# Side-chain substitutions in a minibinder against a universal stress protein

The target was a universal stress protein from Oxalobacteraceae, possibly a single domain of a longer chain.

Target sequence: MLKILLAVDGSENSLRAAAYIIKRASAAKDAHEVQLLNVQHPLHGDISAFVGSAQVKQYHHDEGMKAIAKARTMLEQAGIAHQYHLFVGDPASTVVRCAREWGCDEIAVGTQGHTAIANLFLGSVSSKIVSLSDVPVLLVK

Its site ran from Leu43 to Lys66, across helices and loops, and combined hydrophobic side chains (Ile47, Phe50, Val51, Tyr59) with charged ones (Asp46, Glu63, Lys66). The binder was a helical protein of 65 residues.

Starting design: MSKKEKYEAELKKLAKEFVKKVDVKTEKGKELRKKALKLIDNIENADESLLGLLIKNIKKLVKQQ

Predicted starting complex, target first:
Amino acid sequence: MLKILLAVDGSENSLRAAAYIIKRASAAKDAHEVQLLNVQHPLHGDISAFVGSAQVKQYHHDEGMKAIAKARTMLEQAGIAHQYHLFVGDPASTVVRCAREWGCDEIAVGTQGHTAIANLFLGSVSSKIVSLSDVPVLLVK
Amino acid sequence: MSKKEKYEAELKKLAKEFVKKVDVKTEKGKELRKKALKLIDNIENADESLLGLLIKNIKKLVKQQ
Repeated sequence: MLKILLAVDGSENSLRAAAYIIKRASAAKDAHEVQLLNVQHPLHGDISAFVGSAQVKQYHHDEGMKAIAKARTMLEQAGIAHQYHLFVGDPASTVVRCAREWGCDEIAVGTQGHTAIANLFLGSVSSKIVSLSDVPVLLVK
Repeated sequence: MSKKEKYEAELKKLAKEFVKKVDVKTEKGKELRKKALKLIDNIENADESLLGLLIKNIKKLVKQQ
């Protein structure tokens, strides 16, 4: 059993990471289990001053569910065992912590997120994950 | 104009109105004014859902002034 932490933000790059993991799992002899994760940045204090705590929780829940929706459907349709998780916090440290706590064998992420920057090799979150991780990190373009 | 751009313009107008009306004699009012000014400067960083929520809430704050 290979446990894969698949971190997605709903971007095309993160969905290509999901597609690659599904392709690999479908062709592999070893069973794959996917821990599907989205981490929302906390709202900045300047914004949160104008919203209630319940509104903030609902906002993060809704955004997290939107971010994982396509990847979740892809995993379901492929028949790959998975669970999904939504967190609010620093994305890179949360991903690495969860991989450690859940005993994941590998982390899979896109090289960049929602805003791809021309001539940038690696997005800031993906770069930090590579730096912090204790397990192999799969970077998908 | 996109829906997001319309929301940005509406929120900017409401936040500027709030900045004019908020009572700055209190520390709470001074803090809220600073945060409203920073919100105006960073409005393009908020997504459509968050913009809608902020519009709703700041409308209420403006009316309460």

All structures and outcomes below were computed, and none was tested experimentally. Each candidate added substitutions to the working design, the best binder up to that point, and was compared with it.

## The surface around the target's Phe50

The first candidate, L39F with N57R, was a large predicted regression. The binder's Leu39 had packed on the target's Phe50, while its Asn57 had hydrogen-bonded to that residue's backbone and to Gln55. Larger side chains may have fitted poorly, but no reliable pose emerged to show how.

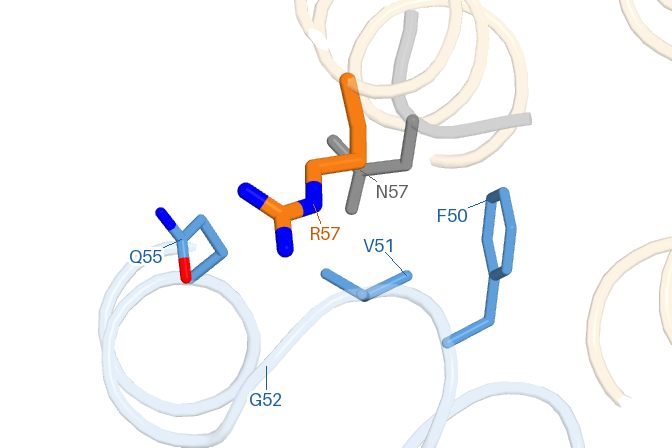
N57R is shown beside Phe50 and Gln55, with the old side chain gray, the new one orange and target residues blue. Dashes in these pictures mark polar contacts in a single prediction; the discussion ignores those that don't recur across predictions.

Modeled next, L50K, N57L and L61M appeared to impair binding severely, leaving the placement uncertain. The binder's Leu50 had rested against the target's Leu43, Ile47 and Tyr59, an unpromising place for a charge. Leucine at 57 also lacked asparagine's hydrogen-bonding amide.

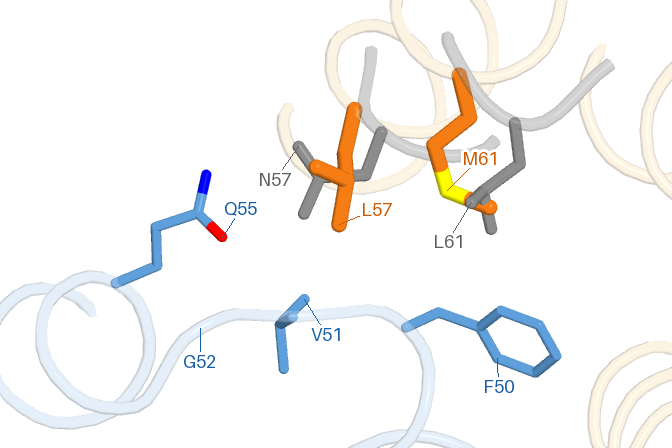
N57L and L61M are overlaid on the earlier pose, near the target's Phe50 and Gln55.

The F18L, K38E, D47E form was predicted to grip much less tightly. The binder's Leu18 gained packing on the target's Phe50, but Glu38 set an acid against the target's Asp46. The binder's Glu47 lost the hydrogen bond and packing with Tyr59 while remaining near the like-charged Glu63, and its Ser49 lost a hydrogen bond to Lys66.

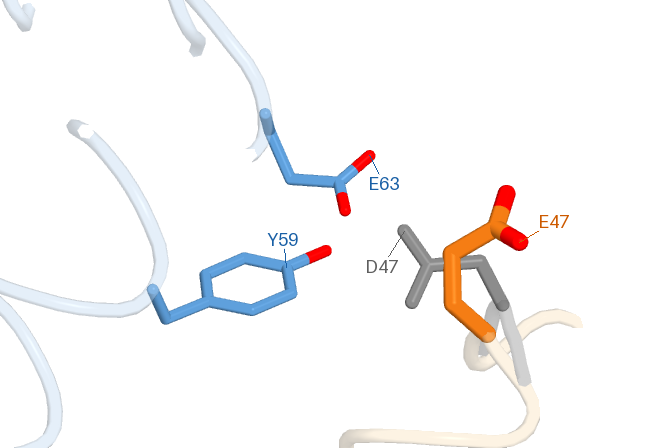
D47E is shown with the target's Tyr59 and Glu63.

K35Q with N57V was a steep predicted regression, with no dependable pose. The binder's Lys35 had lain across the target's Asp46, Ala49 and Phe50. Glutamine removed a positive charge near that acid, and valine could not reproduce the hydrogen bonds of the binder's Asn57.

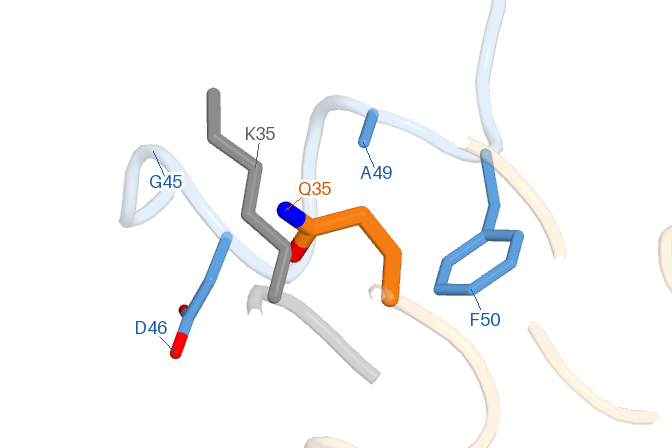
K35Q is shown with the target's Asp46, Ala49 and Phe50.

## The target's Asp46 and Ile47 and their neighbors

In the model, K38R, N42L and G52A appeared to enhance binding, and all were carried forward. The binder's Arg38 kept lysine's packing on the target's Asp46 and added a salt bridge. Its Leu42, replacing an asparagine without steady contact, packed on the target's His44 and Ile47, and its Leu39 now reached Ile47 too. Ala52 made no steady contact but may have stabilized the binder's third helix. The separate contributions were unresolved.

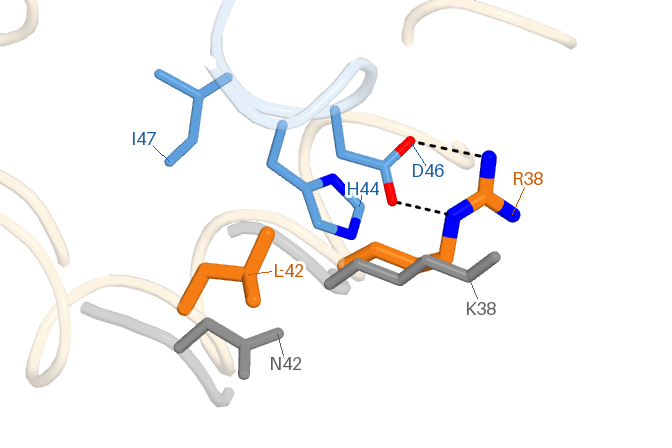
K38R and N42L are shown with the target's His44, Asp46 and Ile47.

The D47F, L50Y, L61F form was expected to hold the target far more weakly. Aromatic rings replaced a hydrogen-bonding aspartate and two packed leucines. Crowding was plausible, although the pose was too uncertain to confirm it.

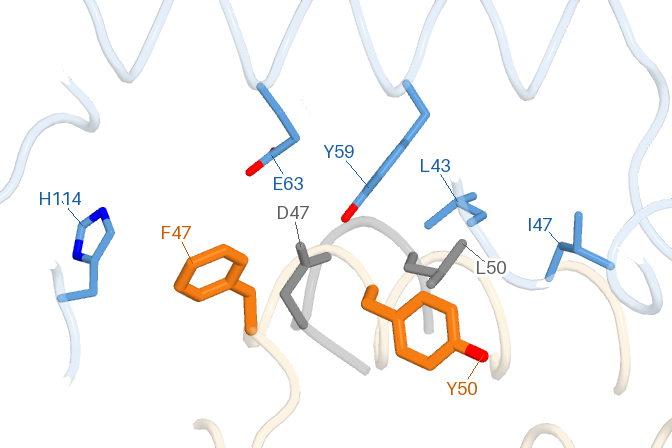
L50Y and D47F are shown with the target's Leu43, Ile47, Tyr59 and Glu63.

L42H with N57V was a predicted regression. The binder's His42 kept leucine's contacts and added a hydrogen bond to the target's Asp46. Its Val57, however, traded hydrogen bonds for packing on Phe50. The binder's Leu39 also left the target's Ile47, and its Asp47 lost the hydrogen bond to Tyr59. These losses may have outweighed the gains.

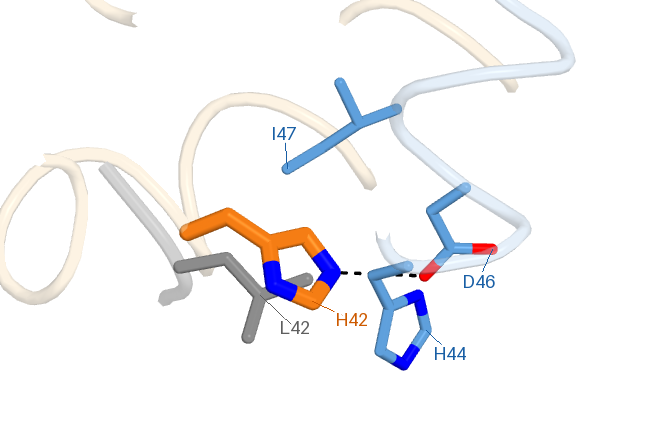
L42H is shown with the target's His44, Asp46 and Ile47.

L32D with L39E appeared to weaken modeled binding drastically, and no trustworthy pose remained. Both leucines had packed on the target's Phe50, and Leu39 also on Ile47. Burying carboxylates there, close to Asp46, would probably be costly.

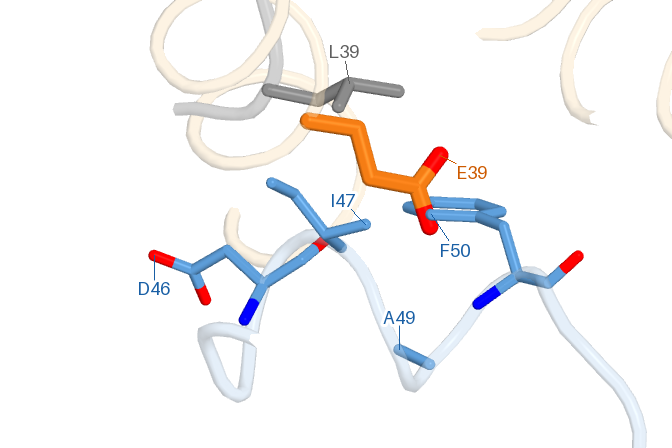
L39E is overlaid on the earlier pose, near the target's Asp46, Ile47 and Phe50.

The L50A, L61K form had a much looser predicted grip and no settled placement. Alanine was presumably too short to span the target's Leu43, Ile47 and Tyr59, while lysine brought a charge toward Phe50.

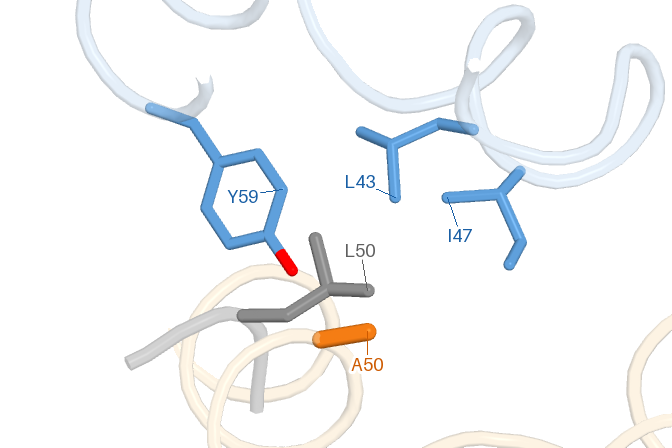
L50A is shown with the target's Leu43, Ile47 and Tyr59.

L42E with L61Y was a large computed regression. The binder's Glu42 gave up packing on the target's His44 and Ile47 and sat near Asp46, where repulsion was likely. Its Tyr61 lost the contact leucine had made with Phe50.

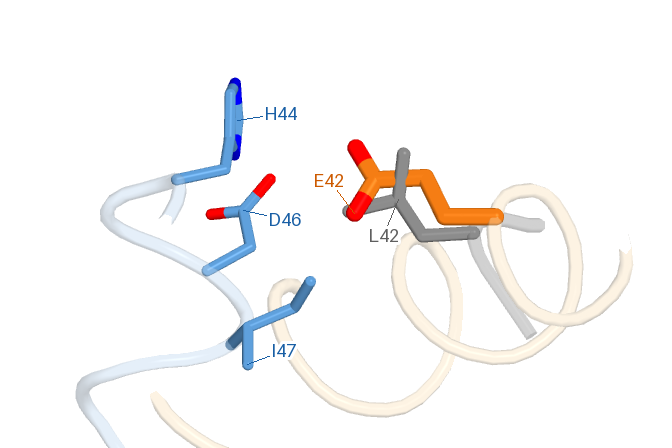
L42E is shown with the target's His44, Asp46 and Ile47.

## The target's Tyr59 and Glu63 and the adjoining surface

D47N with L53I appeared to enhance binding in the model, and this candidate became the working design. In the binder's loop, Asn47 kept aspartate's packing and hydrogen bond with the target's Tyr59, and replaced the like-charge approach to Glu63 with a hydrogen bond. The binder's Ile53 stayed on Val51 and exchanged Gln55 for Tyr59, while its Leu54 gained packing on Phe50. Relieved repulsion was a plausible cause, though neither substitution was tried alone.

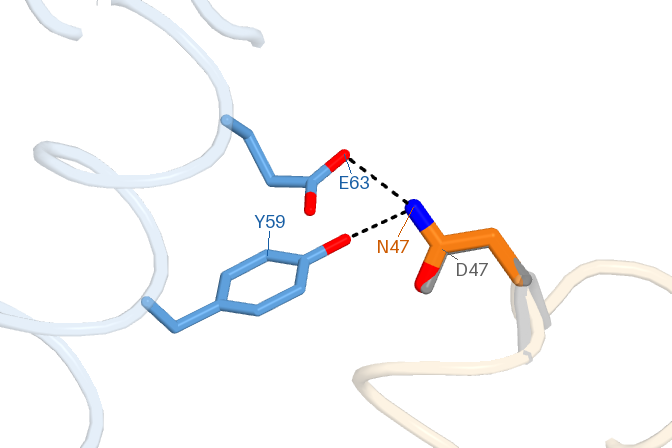
D47N is shown with the target's Tyr59 and Glu63.

The F18Y, L32I, L42V form was predicted to grip less tightly. The binder's Tyr18, like phenylalanine, only grazed the target's Phe50, and its Val42 retained leucine's partners. Its Ile32, however, largely withdrew from Phe50, and its Lys35 lost a salt bridge that the working design made with Asp46.

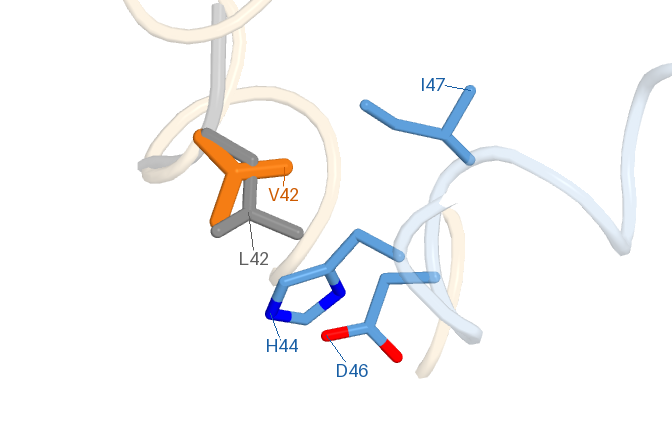
L42V is shown with the target's His44, Asp46 and Ile47.

L32F with L50D was a severe predicted regression and could not be placed reliably. A larger ring replaced the leucine touching the target's Phe50, and an acid replaced the one packed on Leu43, Ile47 and Tyr59, a patch probably ill suited to charge.

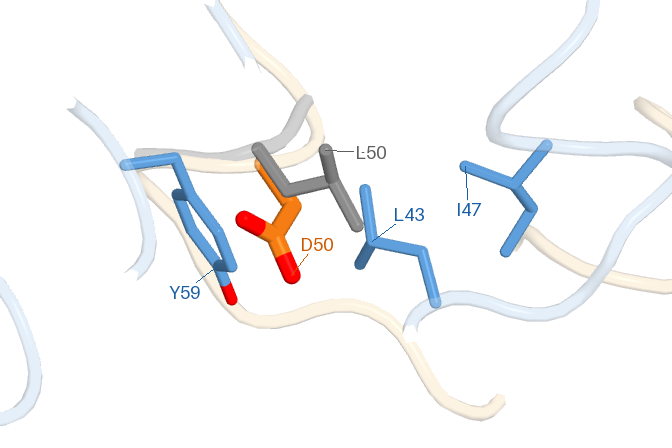
L50D is overlaid on the earlier pose, near the target's Leu43, Ile47 and Tyr59.

N47W with S49N appeared to impair modeled binding greatly. The binder's Trp47 packed on the target's His114, abandoning Tyr59 and Glu63. Its Asn49 kept serine's hydrogen bond to Glu63 but lost Lys66 and the packing on Tyr59. Small polar side chains seemed to suit this region better.

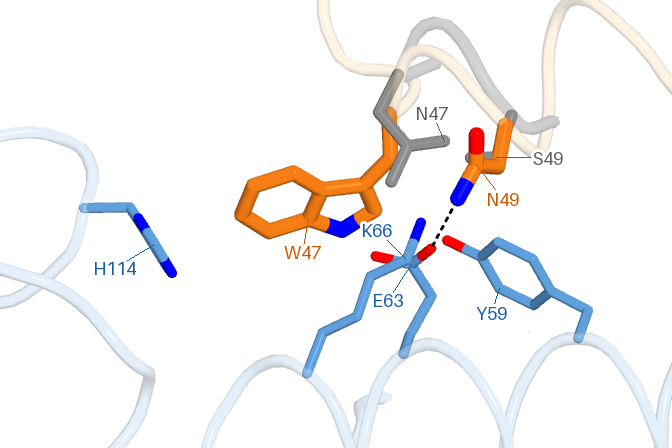
S49N and N47W are shown with the target's Tyr59, Glu63, Lys66 and His114.

## The binder's second and third helices

The K35Y, L39Y, S49N form had a far weaker predicted grip, with an unresolved pose. Tyrosine at 35 could not form lysine's salt bridge with the target's Asp46, and at 39 it may have crowded Ile47 and Phe50. S49N had already accompanied lost contacts.

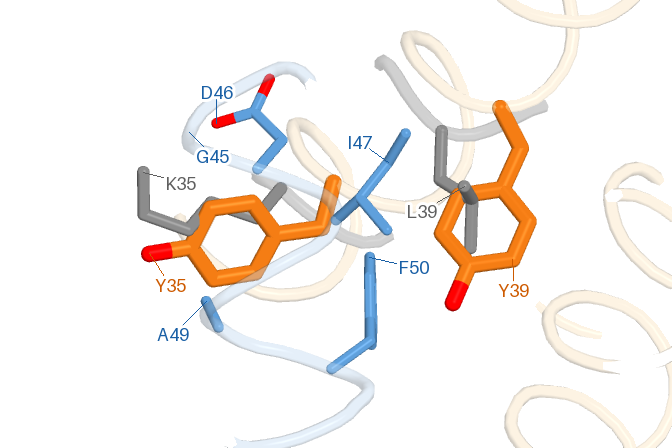
K35Y and L39Y are shown with the target's Asp46, Ile47 and Phe50.

R38K, L42N and L61K together were a predicted regression. The reversions removed the binder's salt bridge from position 38 to the target's Asp46 and its packing from position 42 on His44 and Ile47, consistent with the earlier gain. Lys61 still packed on the target's Phe50, so this substitution need not abolish the pose.

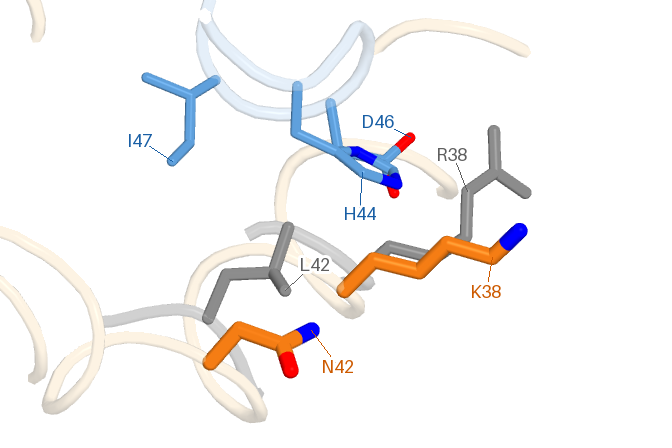
R38K and L42N are shown with the target's His44, Asp46 and Ile47.

A36L with L54M appeared to reduce modeled binding sharply. The binder's Leu36 lost alanine's faint contact with the target's Phe50, and its Met54 only brushed Ile47, Phe50 and Val51, where leucine had packed. The binder's Lys35 also lost its salt bridge with Asp46, suggesting a wider shift.

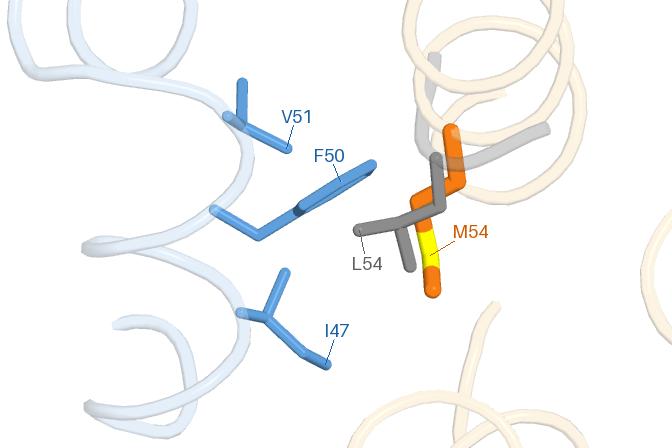
L54M is shown with the target's Ile47, Phe50 and Val51.

The I53L, L54M, L61N form was expected to grip much less tightly and gave no reliable pose. All three positions had packed on the target, together covering Ile47, Phe50, Val51 and Tyr59. Leucine at 53 had been tolerated earlier, so suspicion fell more on the methionine and the polar asparagine.

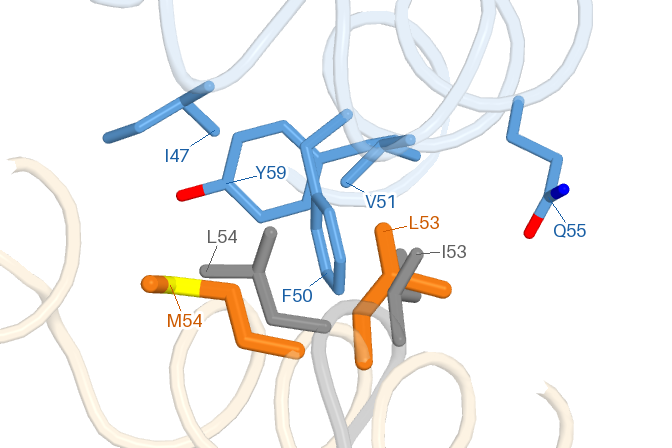
I53L and L54M are shown with the target's Ile47, Phe50, Val51 and Tyr59.

L50F with N57S was a large predicted regression, again without a dependable pose. Phenylalanine may have been the wrong shape for the target's Leu43, Ile47 and Tyr59, and serine too short to reach both the Phe50 backbone and Gln55.

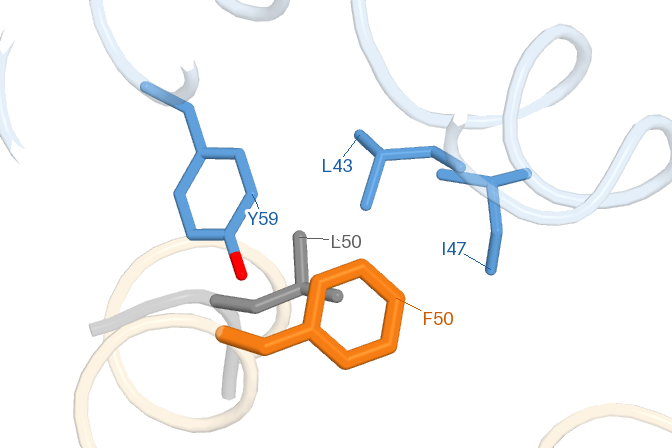
L50F is shown with the target's Leu43, Ile47 and Tyr59.

## The interface as a whole

The best design carried K38R, N42L, D47N, G52A and L53I. It was predicted to bind better than the starting design, with a confidently modeled interface.

Final design: MSKKEKYEAELKKLAKEFVKKVDVKTEKGKELRKKALRLIDLIENANESLLAILIKNIKKLVKQQ

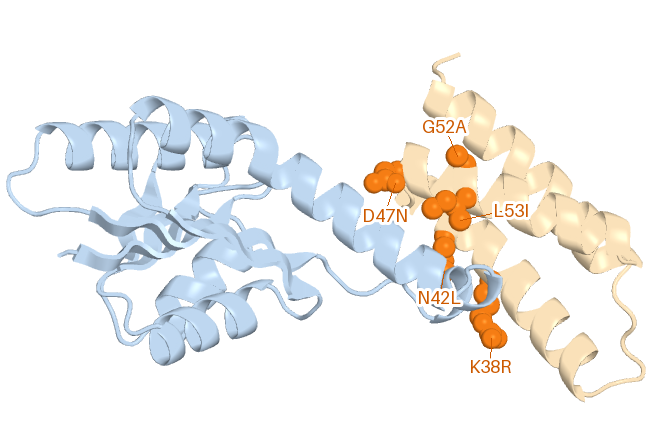
The final complex is shown with the target pale blue, the binder pale orange and substituted side chains as orange spheres.

The predictions favored aliphatic packing over the target's hydrophobic surface. The binder's Leu32, Leu39, Leu54, Ile58 and Leu61 surrounded Phe50, its Leu42 covered His44 and Ile47, its Leu50 met Leu43, Ile47 and Tyr59, and its Ile53 joined Val51 to Tyr59.

Among polar contacts, they favored basic side chains at binder positions 35 and 38, facing the target's Asp46. Small neutral hydrogen-bonding residues suited the rest: the binder's Asn47 and Ser49 at Tyr59, Glu63 and Lys66, and its Asn57 at the Phe50 backbone and Gln55.

They disfavored acids near the target's Asp46 or Glu63, charges or aromatic rings at binder positions 39 and 50, and replacement of the binder's Leu50, Leu54 or Asn57. Because every candidate combined substitutions, these preferences remained inferences rather than isolated effects.